A proline sits on a strand at the surface of a gamma-glutamylcyclotransferase from Hyphomonadaceae, near a methionine, two phenylalanines and several charged side chains. This enzyme is our target, and our binder is an 81-residue design with three helices. Every structure and outcome here comes from computer prediction, with no experiment to confirm it.

Target sequence: MAREPPDQERLQHRRAPRYDPPFGGREMIAPPVSAGDHFVFYGLLKQGMPGGPKGVDLERHGEFLGPCRFKGAMFDMGSYPGVLRKEGICHGMLYRLDHPRIARKLDAFEGVRTDAPVKALYRREKVSILDDFGRPCTKAWAYVYNRPVAGRPMVRSGFWSAGRKSAARTA

Starting binder: DDEDREAEAIEYLKLFALLLRRRFRKAMRRGDPRDGLEEFEEIRFRAFQYFRRNGSPEQEKLARSFERDFERYRRELRALL

Modelled complex:
Amino acid sequence: MAREPPDQERLQHRRAPRYDPPFGGREMIAPPVSAGDHFVFYGLLKQGMPGGPKGVDLERHGEFLGPCRFKGAMFDMGSYPGVLRKEGICHGMLYRLDHPRIARKLDAFEGVRTDAPVKALYRREKVSILDDFGRPCTKAWAYVYNRPVAGRPMVRSGFWSAGRKSAARTA
Amino acid sequence: DDEDREAEAIEYLKLFALLLRRRFRKAMRRGDPRDGLEEFEEIRFRAFQYFRRNGSPEQEKLARSFERDFERYRRELRALL
């Protein structure tokens, strides 16, 4: 006989005095994600790439909508790419997120730091998605690289392919 | 320039093939073939832009593989109607 899952109401009934803490720092936090918001993934979260977050099934929490273009310059950071908001064309996979609480897990995977944004590996920012003719057609969240790229090679194609070797993310 | 266009077409065909496969698996799991079939036609329409006539053997192989998978998936989804 299958055991019943833990009672979520019991967790809620274990009550401490309530308070309404402020949500993050005002100037440095990313805006909240709403149901139906789009993401563009260009690295490890791209559909089919190895090394995505454990315990997050993106197919269950939204829908991949296909490859797309967006403006930016991509750099090879070793085991993962970094896109800066600069002149250039990058390519990624568009995804619609239907369960917005999953964004917390995506932010954690990407090293977004609401407590210390200047130390974050990536920032979550809205970018313009381009249609097949290069015209802006929608907005999507992108994880824009937040650290220096000096000395790193540019990925001139704007594609991060699955065949690139893992090198140095463990630092 | 033509090498850049070919490389882009190859990568986009791979991504469209992946999208098609995942949409098929999702439609089969949910048992809802009608929504899947409409999405399949849109995916094929977009992917067709990368079926370059004078593409490399790799690009042509990817295009043929995509069409073969598309027809098989569509047939299997229609069998559920």
């Amino acid at each position: 006989m299958a055991r019943e899952p833990p009672d979520q109401e019991r967790l809620q009934h274990r009550r401490a005095p309530r308070y309404d803490p402020p949500f993050g720092g005002r100037e440095m936090i990313a805006p909240p994600v709403s149901a139906g918001d789009h993401f563009v993934f260009y690295g490890l979260l791209k559909q089919g790439m190895p090394g995505g977050p454990k315990g997050v099934d993106l197919e269950r929490h939204g829908e991949f909508l296909g490859p797309c273009r967006f403006k930016g310059a991509m750099f090879d950071m070793g085991s993962y790419p970094g896109v800066l908001r600069k002149e250039g064309i990058c390519h990624g996979m568009l995804y619609r997120l239907d369960h917005p609480r999953i964004a917390r897990k995506l932010d954690a995977f990407e090293g977004v730091r609401t407590d210390a944004p200047v130390k974050a590996l990536y920032r979550r920012e809205k970018v313009s998605i381009l249609d097949d003719f290069g015209r802006p057609c929608t907005k999507a969240w992108a994880y824009v690289y937040n650290r220096p790229v000096a000395g790193r090679p540019m990925v001139r194609s704007g594609f991060w392919s699955a065949g690139r070797k893992s090198a140095a993310r463990t630092a | 320039d033509d090498e850049d266009r070919e490389a882009e077409a190859i990568e986009y065909l791979k991504l469209f093939a992946l999208l098609l496969r995942r949409r098929f698996r999702k439609a089969m799991r949910r048992g809802d073939p009608r929504d899947g079939l409409e999405e399949f036609e849109e995916i094929r329409f977009r992917a067709f832009q990368y079926f370059r006539r004078n593409g490399s053997p790799e690009q042509e192989k990817l295009a043929r593989s995509f069409e073969r998978d598309f027809e098989r998936y569509r047939r299997e989804l229609r069998a559920l109607l």

Binder helix 1 makes most of the contacts, with a few from helix 2. Edits are always in the binder, and each mutant is compared with the parent, the best design so far.

Take L19Q with Q49E. Leu19, in helix 1, rests on target Phe64, Leu65 and Gly66, while Gln49, in helix 2, grazes target Asp132. How does this mutant stack up against the parent?

Prediction: Far behind it, with no reliable pose. A polar amide may suit Leu19's hydrophobic seat poorly, and glutamate could repel Asp132.

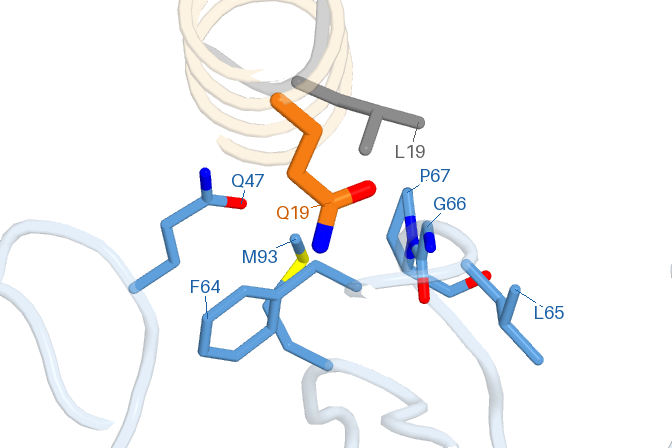
L19Q laid onto the parent's pose near target Phe64, Leu65 and Gly66, with the old side chain gray, the new one orange and target residues blue. Each close-up shows one of several predicted models, with close polar atoms joined by dashes; the description keeps to bonds found in a majority of the models.

Consider E11I with R78E. Glu11 lies against target Phe159, and Arg78, in helix 3, has no lasting target contact. What is the verdict?

Prediction: Highly beneficial, so this becomes the parent. Ile11 packs on both target His91 and Phe159, and a hydrocarbon plausibly suits those rings better than a carboxylate. Binder Lys14 also reaches Phe159, and binder Arg29 pairs with target Asp57, though binder Tyr12 loses its hydrogen bonds. Glu78 makes no steady contact, but we cannot exclude a contribution from it.

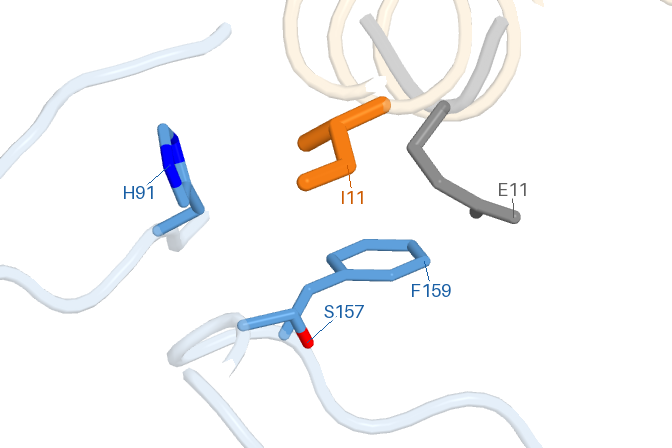
E11I beside target His91, Ser157 and Phe159.

Now try L15F with L19M. Leu15 touches target Pro67, Met93 and Phe159, and Leu19 covers target residues 64 to 66 and Met93. Would you expect these edits to help the binder engage?

Prediction: No, they should hinder it badly, and no dependable pose emerges. Both replacements are hydrophobic, which suggests that shape matters too.

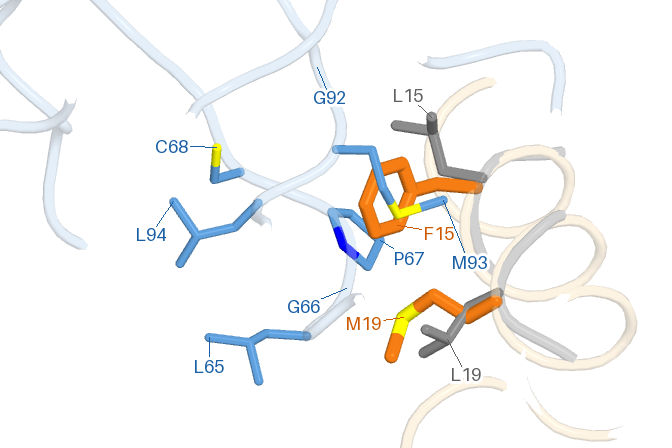
L15F and L19M laid onto the parent's pose near target Gly66, Pro67 and Met93.

Y12R with L15Y changes two residues that lie against target Pro67, with Leu15 also meeting target Met93 and Phe159. Is this a predicted gain of affinity?

Prediction: No, computed affinity falls sharply, and the pose is uncertain. Arginine removes a ring from the proline, while tyrosine may crowd leucine's place.

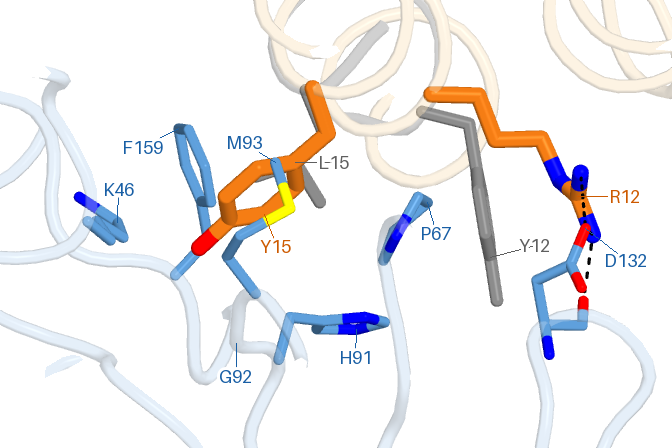
Y12R and L15Y with target Pro67, His91, Met93 and Phe159.

R23K with K26R swaps two positive side chains. Both form salt bridges with target Glu63. Arg23 also hydrogen-bonds to the backbone of target Phe64, and Lys26 leans on target Glu59. Does the target get a stronger predicted partner?

Prediction: Yes, a stronger one, and we adopt it as the parent. Lys23 keeps the salt bridge and hydrogen bond. Arg26 gives up its salt bridge but hydrogen-bonds to the backbone of target Glu59 and Gly62. Arginine's extra donors may help there, though the two edits share the credit.

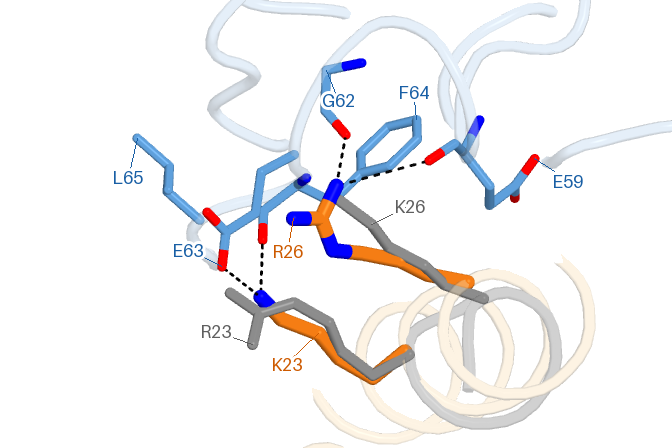
R23K and K26R with target Glu59, Gly62, Glu63 and Phe64.

Look at R29Q with E39R. Arg29 forms a salt bridge with target Asp57, and Glu39, in helix 2, sits near the like charge of target Glu63. Are these edits likely to harm binding?

Prediction: No, they are likely neutral, and the parent stays. Gln29 hydrogen-bonds to Asp57, and Arg39 finds no steady partner. Either both charges matter little or the effects cancel.

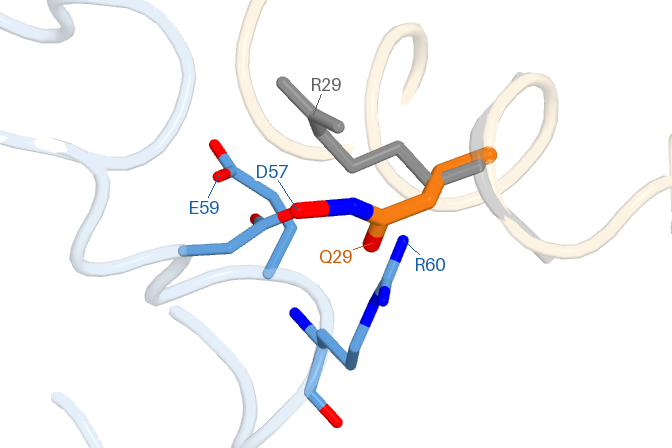
R29Q near target Asp57, Glu59 and Arg60.

Next come K14W and R22Y. Lys14 rests on target Phe159. Arg22 pairs with target Glu59, packs on target Phe64 and hydrogen-bonds to the backbone of target Leu45. Where does this mutant stand against the parent?

Prediction: Behind it. The pose shifts, Trp14 has no stable contact, and Tyr22 meets target Met49 and Phe64 but not Glu59. The larger rings may not fit the original arrangement.

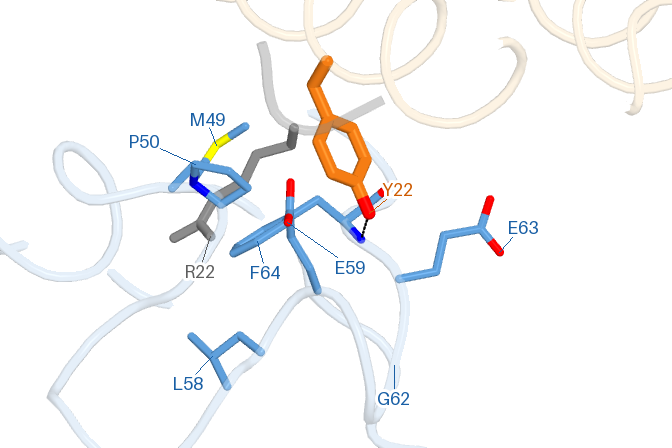
R22Y among target Met49, Glu59 and Phe64.

R22M with R29Y replaces the arginines that pair with target Glu59 and Asp57, respectively. Your verdict?

Prediction: Severely detrimental, with no trustworthy pose. Losing both salt bridges may be costly, although glutamine was tolerated at 29, so the new shapes could also be responsible.

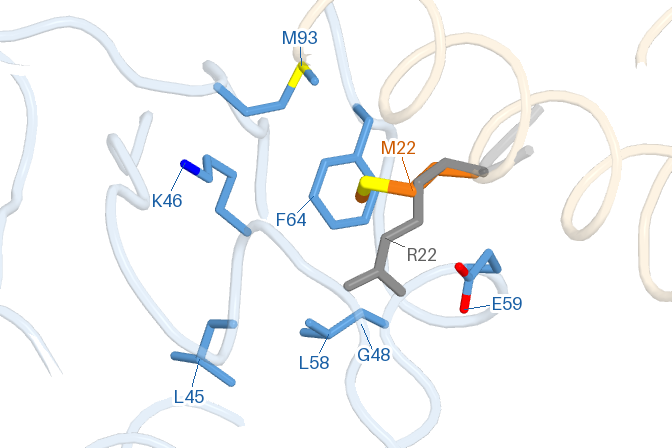
R22M laid onto the parent's pose near target Leu45, Glu59 and Phe64.

Suppose we make R22I with Q49A. Arg22 contacts target Leu45, Glu59 and Phe64, while Gln49 has no regular partner. Should this help engagement?

Prediction: Yes, it should, and the mutant becomes the parent. Ile22 packs on target Gln47, Gly48, Glu59 and Phe64, so the salt bridge is dispensable. Binder Leu15 adds target Lys46 and Gly92, and binder Arg25 hydrogen-bonds to the Gln47 backbone. A compact branched side chain may settle here better than tyrosine or methionine. Ala49 stays clear of the target but could help by stabilizing its helix.

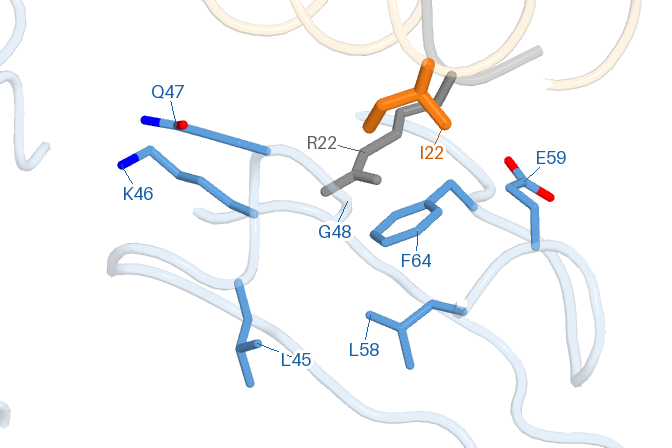
R22I among target Gln47, Gly48, Glu59 and Phe64.

Consider L19Y with R26N. Leu19 lies over target residues 64 to 66 and Met93, and Arg26 now only brushes target Glu59, Gly62 and Glu63. Does predicted affinity rise?

Prediction: No, it drops steeply. Tyr19 keeps leucine's contacts and adds target Pro67, and Asn26 packs on Glu59. Binder Arg46 loses its hydrogen bond to the target Leu65 backbone. Tyrosine may be too bulky, but the contacts do not explain so large a loss.

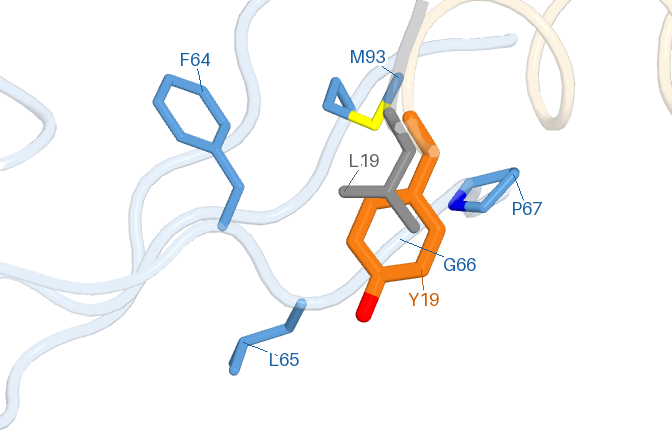
L19Y over target Phe64, Leu65, Gly66, Pro67 and Met93.

In F16L with R25A, we change a ring lying on target Pro67 and an arginine bonded to the target Gln47 backbone. Could you tell me whether this makes a stronger predicted partner?

Prediction: No, a much weaker one, lacking a reliable pose. Leucine offers proline no flat aromatic face, and alanine cannot supply the side-chain hydrogen bond. Either loss could matter.

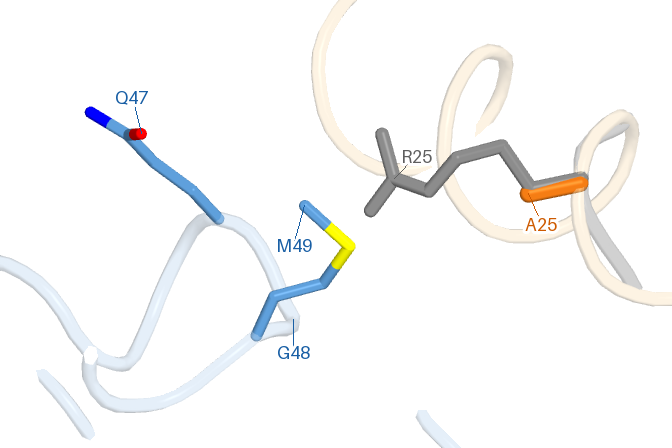
R25A laid onto the parent's pose near target Gln47, Gly48 and Met49.

Take F16V with R46E. Phe16 covers target Pro67, and binder Arg46, in helix 2, hydrogen-bonds to the target Leu65 backbone. Is harm to binding likely?

Prediction: Yes, serious harm, and the pose becomes uncertain. Valine is probably too short to replace the ring, and glutamate cannot donate to a backbone carbonyl.

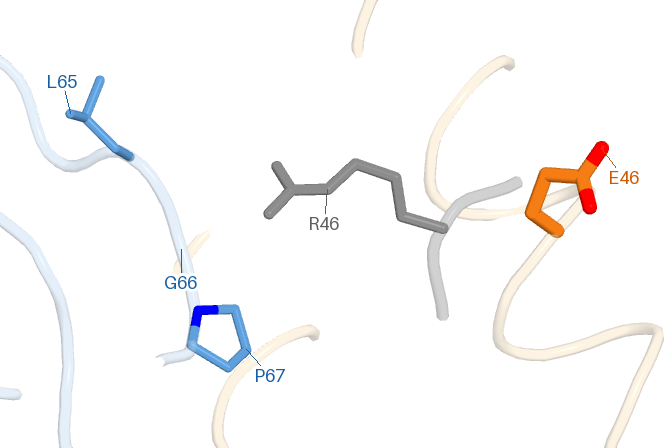
R46E laid onto the parent's pose near target Leu65, Gly66 and Pro67.

Now try K14N with R21W. Lys14 packs on target Phe159, and Arg21 just reaches target Gln47. How does the mutant compare with the parent?

Prediction: It falls behind. Asn14 keeps the Phe159 contact and makes a backbone hydrogen bond with target Gln8, while Trp21 meets target Arg3, Pro5 and Pro6. These added contacts do not explain the decline, though holding a possibly flexible end of the target may bring little benefit.

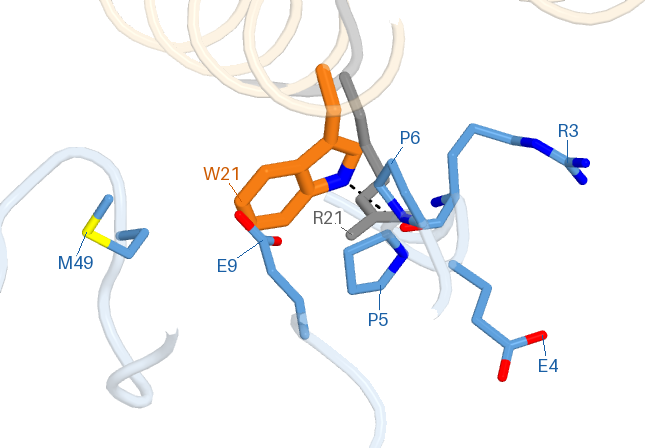
R21W near target Arg3, Pro5 and Pro6, with the old binder laid onto the new pose.

F16Y with A49R alters the ring on target Pro67 and an alanine that makes no steady target contact. What verdict do we reach?

Prediction: Neutral, so we keep the parent. Tyr16 still packs on Pro67, and Arg49 merely grazes target Asp132. Set beside the leucine and valine mutants, this suggests that position 16 needs an aromatic ring.

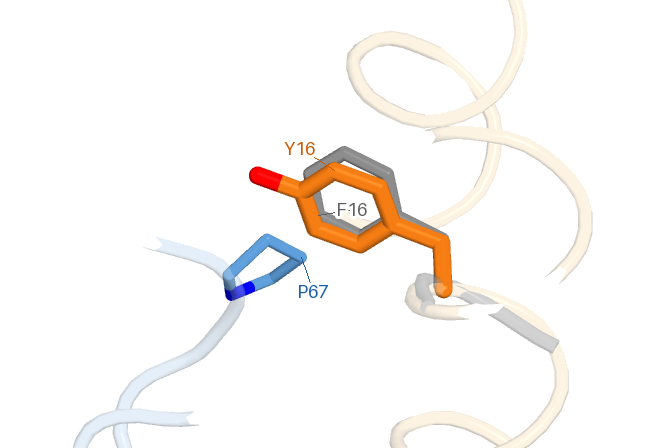
F16Y against target Pro67.

Look at L15V with L18F. Leu15 contacts target Lys46, Pro67, Gly92, Met93 and Phe159, and Leu18 contacts target Lys46 and Gln47. Would you expect better engagement?

Prediction: No, it should be far poorer. Val15 loses Lys46 and Gly92, and Phe18 lies instead on target Leu45, Gly48, Pro50 and Met93. Binder Ile22 and Arg25 both lose Gln47. Redistributing bulk seems to disturb the fit along this stretch of the target.

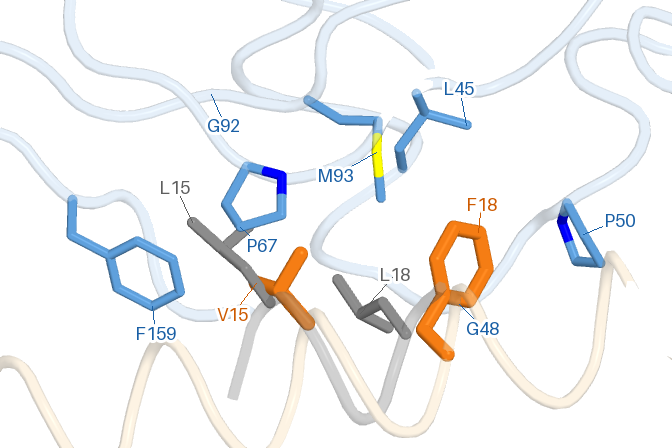
L15V and L18F among target Leu45, Pro50, Pro67, Met93 and Phe159.

Next are I22H and K23H. Ile22 touches target Gln47, Gly48, Glu59 and Phe64, and Lys23 pairs with target Glu63 and bonds to the Phe64 backbone. Is a gain of affinity expected?

Prediction: No, a large loss. His22 retains only Phe64, and His23 touches Glu63 without either polar bond. Histidine, mostly uncharged, probably replaces neither isoleucine's packing nor lysine's charge.

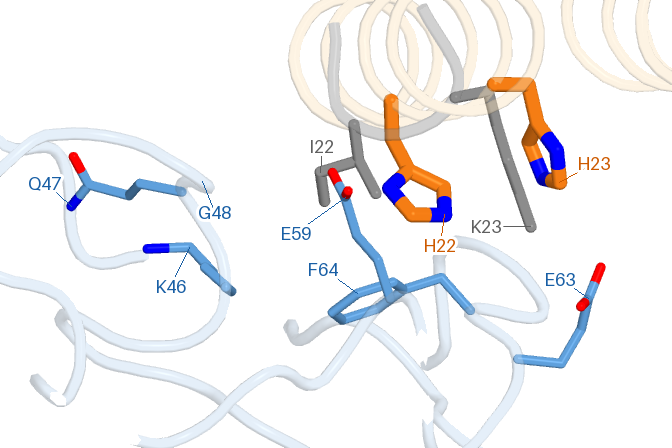
I22H and K23H near target Gln47, Glu59, Glu63 and Phe64.

Consider Y12G with F16V, where both original rings rest on target Pro67. Does this give the target a stronger predicted partner than the parent?

Prediction: No, a far weaker one, with no dependable pose. The proline presumably loses its aromatic cover, and glycine may also loosen the helix.

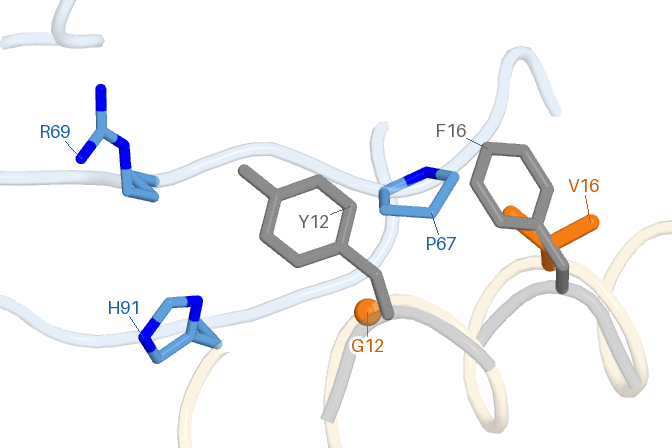
Y12G and F16V laid onto the parent's pose near target Pro67, Arg69 and His91.

The best design therefore carries E11I, R22I, R23K, K26R, Q49A and R78E. It is predicted to bind far better than the start, and its modelled interface is confident.

Final binder: DDEDREAEAIIYLKLFALLLRIKFRRAMRRGDPRDGLEEFEEIRFRAFAYFRRNGSPEQEKLARSFERDFERYRRELEALL

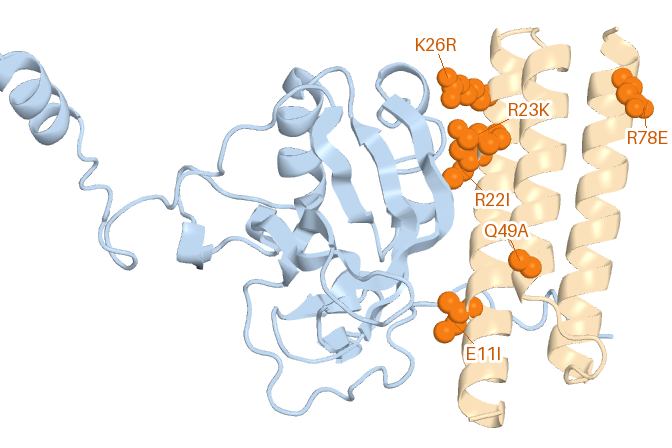
The final complex, with the target pale blue, the binder pale orange and the side chains that differ from the start as orange spheres.

So what does this target want? Remembering that every edit came in a pair, the predictions favor a helix with a closely fitted hydrophobic face. Binder positions 12 and 16 present aromatic rings to target Pro67, with phenylalanine or tyrosine serving at 16. Leucines at 15 and 19 flank target Met93, and another at 18 meets target Lys46 and Gln47. Isoleucine suits position 11, against target His91 and Phe159, and position 22, between target Gln47 and Phe64.

Around this face, the predictions favor a positive side chain at binder position 23 for target Glu63, lysine at 14 on target Phe159, and arginines at 25 and 46 to bond with the target backbone. Positions 29, 39 and 49 seem more tolerant of some changes. The predictions argue against removing the rings over the proline, resizing the leucines or making them polar, putting a ring at 22, and adding bulk merely to reach more of the target.